Client: The target is UDP-N-acetylglucosamine transferase subunit ALG13 from Trichosporonaceae.

Target sequence: MSTQTQTKGKTLLVTVGSTQFAELSDAVLAESTIAALRAAGVSTLIVQLGFAPIPAHVAAVVGREGGKGEVGGLRVEVMRYTGSPGEMDALMRSADGVVSHAGSGSILAALRMPRPLLVVPNDALMDDHQQELAEALKEGGYLSVSDVDQLAAGVQEMFGTQHKPFPPAKPERFAAILDETAGFV

Starting binder: MDEKEELLRFLEQLKFLVDDGESAEHFMNFIRSFRKVSDKKSPKEIRKRIREAIREYLGVELDLSR

The two are predicted to dock like this:
């Protein structure tokens, strides 16, 4: 058994974008979830949670407004927001996998980068079209979906699945079809 | 509800799939011109062509048939 396991673990990024999704941040930072993530090979957990409260056991280590520390054997970083869109892109590029709410901007960014993606829908009844996008992409083999109750299993599935590569946009064909439909060509 | 209004709502709901800035502006201009377009083509034909455009833009087939 090696005592130097800290050098080979995976980095997991969890983001809620500009929304409030306390159920996701609470679930991912729960002691049982942290233990399951560590068992799945995660060594670093980065959580961007907006205005959601930081759970007390985490806040005792990282501070009430975020920071870095060790929680349950994981290196944990908590932040409310990134300073710019480029900082979120850099976080995604540094991660081995991304957990995101069902925001289409976050979904497309991760898929085109690419990074493995697990989507956890927020308030699915209110975000019908974002939920429909996530389910269609899951059915196409491009990403994983779970709810908060199965978060650790969802992360394991995401890391264990070889998702289909997401193709680049074809803006020329798109524009041509729009122009033909409008009667300009 | 009116077929044209349902189609306009469908178009507005698809705009977030078009993440390239120039393509997004092109789509918004199409939506702004929708009433003139809808006088020349049926809503069913427009819906079919827009589904095709989105498929070509994304490069994948998505079933967004709501």
């Amino acid at each position: 058994m090696s005592t130097q396991t800290q050098t080979k673990g995976k980095t997991l990024l969890v983001t809620v974008g500009s929304t409030q999704f306390a159920e996701l941040s609470d679930a991912v930072l729960a002691e049982s979830t942290i233990a399951a993530l560590r068992a799945a090979g995660v060594s670093t957990l980065i959580v961007q949670l907006g205005f959601a409260p930081i759970p007390a056991h985490v806040a005792a280590v990282v501070g009430r407004e975020g920071g870095k520390g060790e929680v349950g054997g994981l290196r944990v970083e908590v932040m409310r927001y990134t300073g710019s869109p480029g900082e979120m892109d850099a976080l995604m590029r540094s991660a081995d996998g991304v957990v995101s709410h069902a925001g289409s901007g976050s979904i497309l960014a991760a898929l085109r980068m690419p990074r493995p993606l697990l989507v956890v829908p927020n308030d699915a009844l209110m975000d019908d079209h974002q939920q429909e996008l996530a389910e269609a992409l899951k059915e196409g083999g491009y990403l994983s979906v779970s709810d908060v109750d199965q978060l650790a299993a969802g992360v394991q599935e995401m890391f264990g699945t070889q998702h289909k590569p997401f193709p680049p946009a074809k803006p020329e064909r798109f524009a041509a079809i729009l122009d033909e439909t409008a009667g300009f060509v | 509800m009116d077929e044209k209004e349902e189609l306009l709502r469908f178009l507005e709901q698809l705009k977030f799939l078009v993440d390239d800035g120039e393509s997004a502006e092109h789509f918004m201009n199409f939506i702004r011109s929708f009433r003139k377009v809808s006088d020349k083509k049926s809503p069913k034909e427009i819906r079919k062509r827009i589904r095709e455009a989105i498929r070509e833009y994304l490069g994948v087939e998505l079933d967004l048939s709501r």

Consultant: All structures and binding effects here come from computation, not measurement.

Client: What does I46Y+R49K do to the binder?

Consultant: Predicted binding is about unchanged, so the start remains the running best. Tyr46 reaches target Thr181, which Ile46 does not steadily touch. Lys49 keeps Thr181 but loses arginine's contact with target Ile177 and salt bridge to Glu180. These effects may cancel.

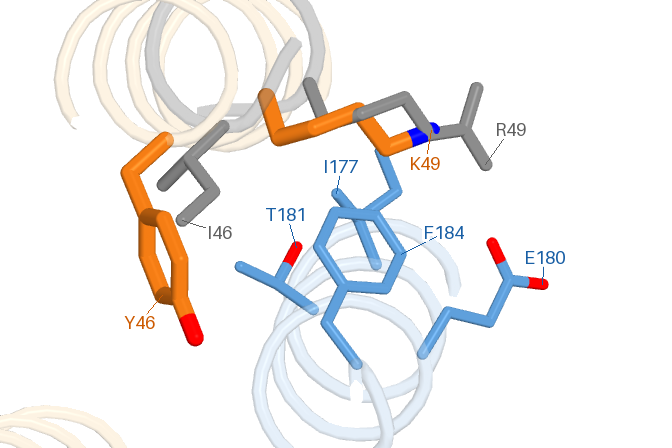
I46Y+R49K near target Ile177, Glu180 and Thr181, with old side chains gray, new ones orange and target residues blue. In every panel, a dashed line is a polar contact in that particular model; the text follows the consensus of the predictions, so the two can differ.

Client: And V18G+E52D?

Consultant: It is a large predicted loss, with no reliable placement of the binder. Loop residue Val18 normally rests on target Phe174, and Glu52, in the third helix, on Ile177. Shortening both may remove needed packing.

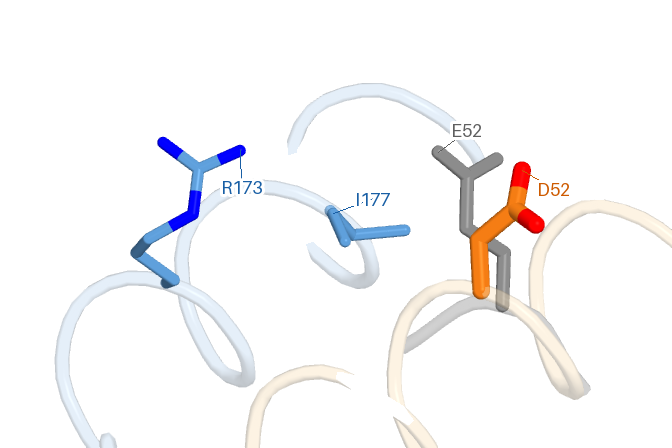
E52D beside target Arg173 and Ile177.

Client: How about V18N+D19G?

Consultant: This candidate is predicted to weaken binding. Neither new loop residue holds the target steadily. Val18's contact with target Phe174 goes, as do Asp19's contact with Leu108 and salt bridge to Arg112, so both nonpolar packing and charge pairing probably suffer.

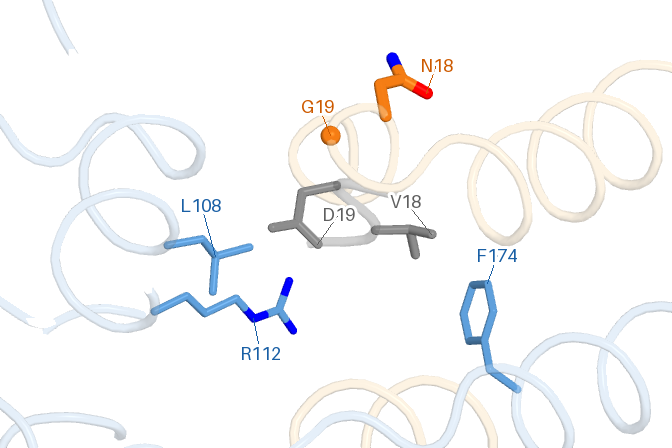
V18N+D19G near target Leu108, Arg112 and Phe174.

Client: What about F30L+L62R?

Consultant: It comes out far behind in the prediction, with no trustworthy bound arrangement. Phe30, in the second helix, ordinarily covers target Leu178, Thr181 and Ala182, while loop residue Leu62 meets Ala136 and Leu137. Losing the ring or bringing charge to a greasy patch could each be responsible.

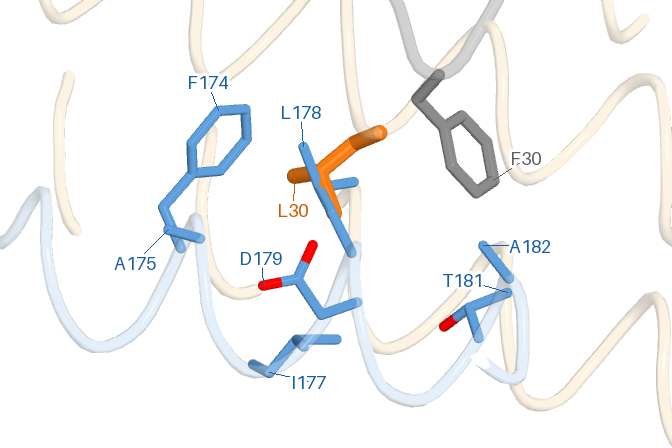
F30L overlaid on the earlier pose, near target Leu178, Thr181 and Ala182.

Client: And I46L+Y57D?

Consultant: The pair is predicted to be very harmful, leaving the binder's position uncertain. Ile46 has no stable contact to lose, but Tyr57, in the third helix, lies against target Ala169, Pro171 and Phe174, with a backbone hydrogen bond to Lys170. Small, charged aspartate probably suits that nonpolar surface poorly.

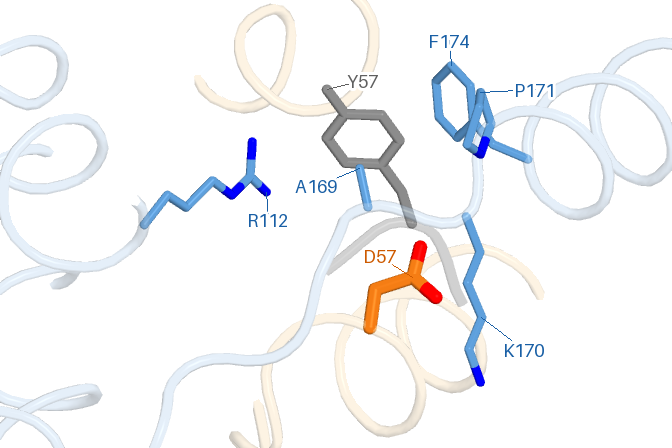
Y57D overlaid on the earlier pose, near target Ala169, Lys170, Pro171 and Phe174.

Client: What does L17F do?

Consultant: It is predicted to strengthen binding greatly and becomes the running best. Leu17, in the first helix, touches only target Leu133, whereas Phe17 also reaches Ser104 and His129. The broad ring apparently fills this site better, and as the only swap it earns the credit.

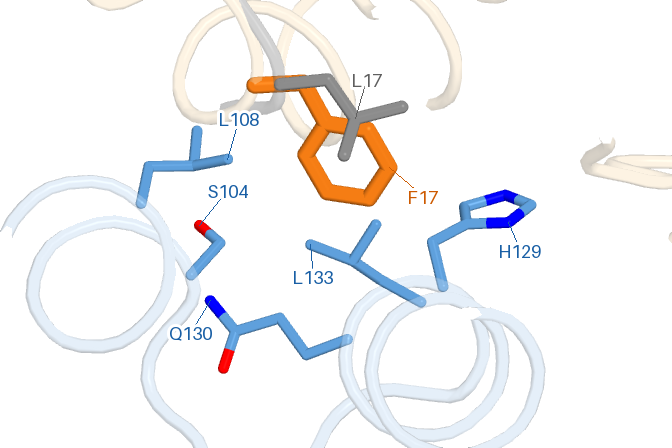
L17F among target Ser104, His129 and Leu133.

Client: With Phe17 in place, what about R49A+Y57V?

Consultant: That is a predicted loss. Ala49 touches target Leu178 and Thr181 but cannot form arginine's salt bridge to Glu180. Val57 keeps target Phe174 while losing Ala169 and the backbone bond to Lys170. The binder shifts, and Phe17 leaves target His129.

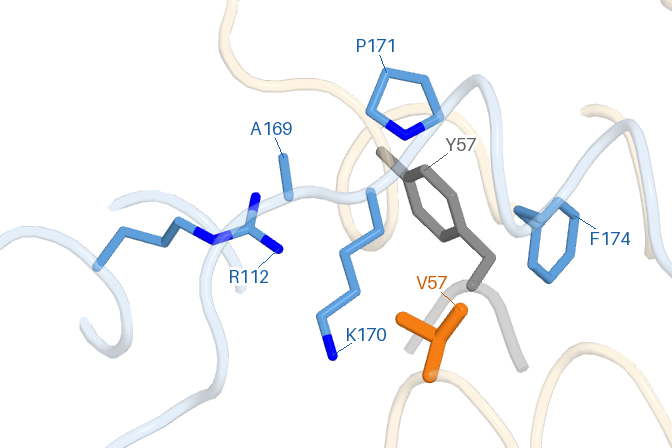
Y57V near target Ala169, Lys170 and Phe174.

Client: And A53V+R66K?

Consultant: It falls far behind in the prediction. Ala53, in the third helix, sits against target Phe174 and Ile177, but Val53 keeps only Ile177. At the binder's tail, Lys66 loses arginine's salt bridge to target Asp128. The binder moves, perhaps because branched valine crowds a tight spot.

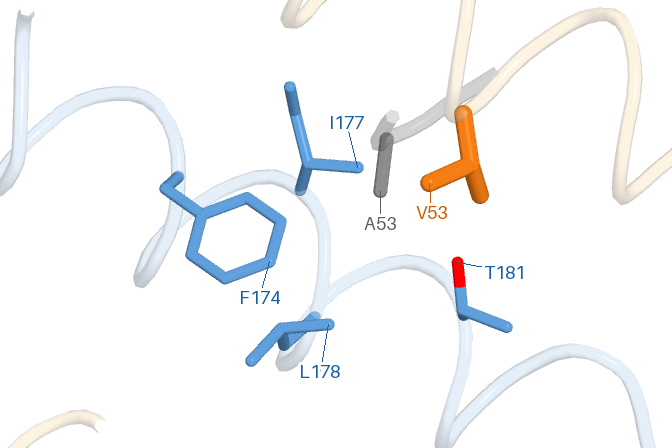
A53V beside target Phe174 and Ile177.

Client: How does K41R+Y57N fare?

Consultant: It is predicted to weaken binding sharply. In a loop, Arg41 keeps lysine's hold on target Thr181 and adds a hydrogen bond to Glu180's backbone. Asn57 retains target Phe174 and bonds to Arg112, but loses Ala169 and the Lys170 bond. New polar contacts seem not to replace tyrosine's fit.

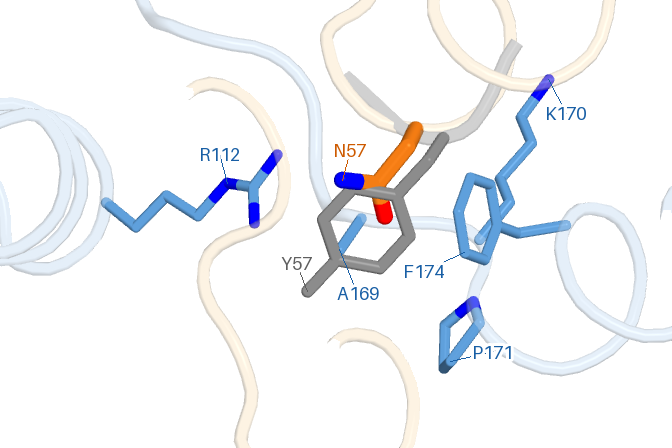
Y57N near target Arg112, Ala169, Lys170 and Phe174.

Client: What about S23Q+S65R?

Consultant: The predicted loss is large. In the second helix, Gln23 adds target Pro171 to serine's Phe174 contact, while position 65 still only grazes the target. Those contacts don't explain the result, though elsewhere Phe17 loses target His129 and binder Arg49 approaches the like-charged target Arg173.

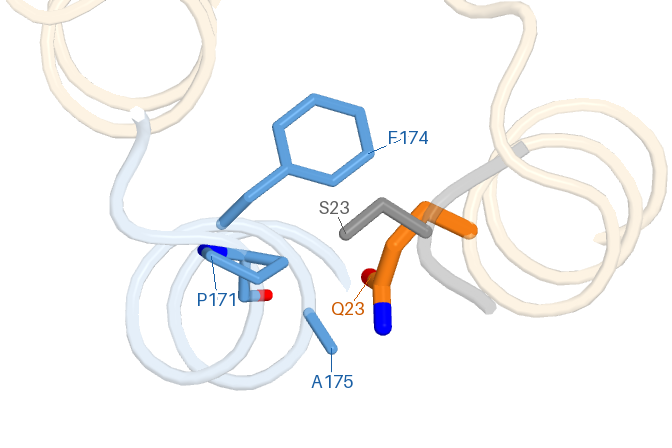
S23Q beside target Pro171 and Phe174.

Client: And Y57S+R66E?

Consultant: This is predicted to be very harmful, and no dependable complex emerges. Serine removes Tyr57's ring from target Ala169 and Phe174. Glutamate puts negative charge where Arg66 pairs with target Asp128, which may cause repulsion.

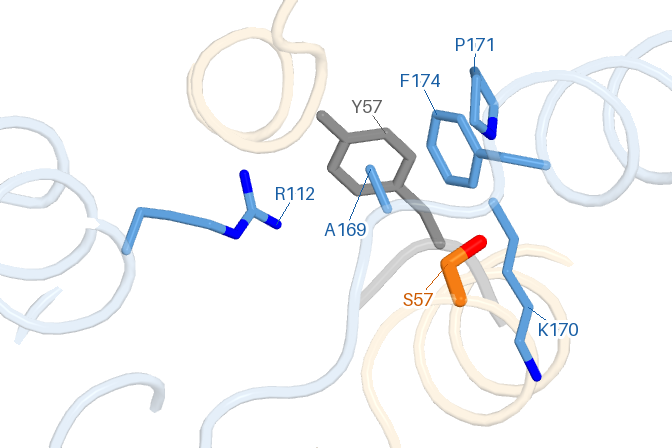
Y57S near target Ala169, Lys170 and Phe174.

Client: What does L11M+F16P do?

Consultant: It comes out ahead in the prediction and becomes the running best. Both swaps are in the first helix. Neither Leu11 nor Met11 steadily touches the target. Pro16 loses Phe16's backbone hydrogen bond to target Ser104 and merely brushes Ser104, Gly105 and Leu108. The contacts don't explain this gain.

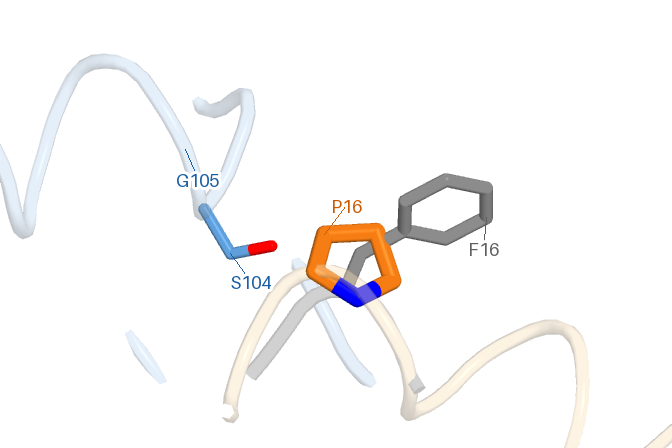
F16P beside target Ser104 and Gly105.

Client: From there, how about F17L+L62V?

Consultant: It is predicted to be harmful. Leu17 keeps target Ser104 and Leu133 but loses His129, consistent with the ring's earlier benefit. Position 62 also trades target Glu132 and Leu133 for Ala136 and Leu137, which may contribute.

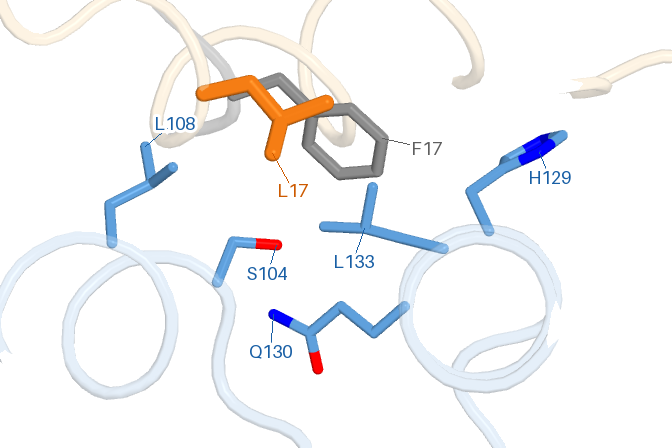
F17L among target Ser104, His129 and Leu133.

Client: And H26Y+V60I?

Consultant: A predicted gain makes this the running best. In the second helix, Tyr26 keeps histidine's contacts with target Ala175 and Leu178 and its hydrogen bond to Asp179, and now also leans on Asp179. Loop residue Ile60 adds target Tyr142 and Pro167 to valine's Leu137 and Phe166. Fuller packing plausibly helps, though neither swap is tried alone.

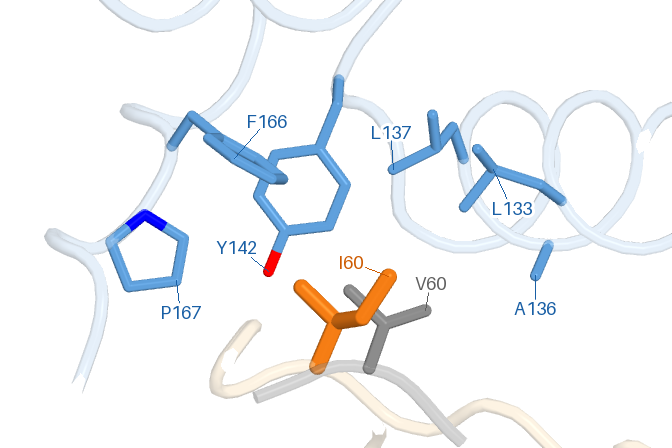
V60I among target Leu137, Tyr142, Phe166 and Pro167.

Client: What about L14F+S23A?

Consultant: It is predicted to weaken binding. Phe14, in the first helix, touches target His129 just as leucine does, and Ala23 adds target Pro171 to serine's Phe174 contact. Binder Leu62 and Leu64 lose target Glu132 and His129 respectively, but the contacts offer no clear cause.

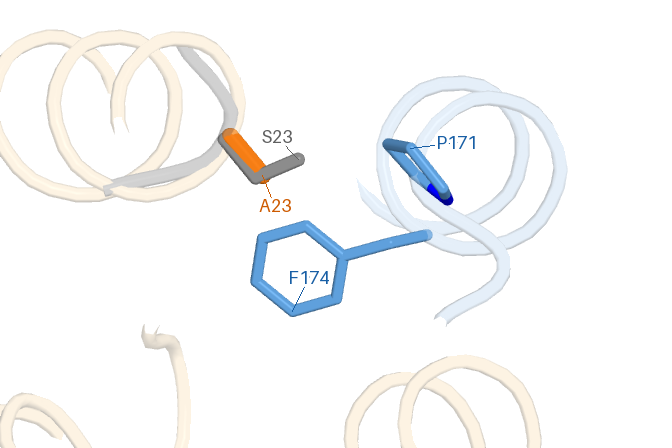
S23A beside target Pro171 and Phe174.

Client: Which design is best overall?

Consultant: The one carrying L11M+F16P+L17F+H26Y+V60I, which is far ahead of the start in predicted binding and has a confidently modelled interface.

Final binder: MDEKEELLRFMEQLKPFVDDGESAEYFMNFIRSFRKVSDKKSPKEIRKRIREAIREYLGIELDLSR

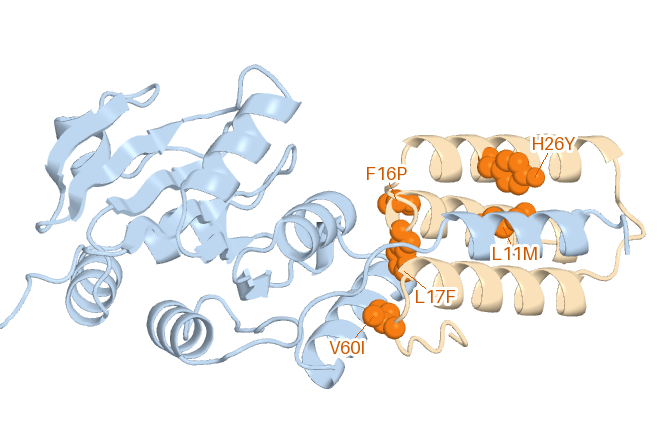
The final complex, with the target pale blue, the binder pale orange and side chains that differ from the start as orange spheres.

Client: So what does this target want from a binder?

Consultant: The predictions favor broad nonpolar coverage, most clearly a phenylalanine at binder position 17 against target Ser104, His129 and Leu133. Other preferences are less certain because those swaps come in pairs.

The target helix from Phe174 to Ala182 is covered by the binder's aromatic Tyr26, Phe27, Phe30 and Tyr57, nonpolar Val18, and small Ser23 and Ala53. Nonpolar Ile60 suits the target patch around Leu137 and Phe166. Binder Asp19, Arg49 and Glu56 supply charges opposite to target Arg112, Glu180 and Arg173.

The predictions argue against shrinking Tyr57, since every candidate replacing it falls behind. They also suggest caution about stripping the side chains at 18 and 19, enlarging Ala53, putting charge at 62 or replacing Ser23 or Arg66.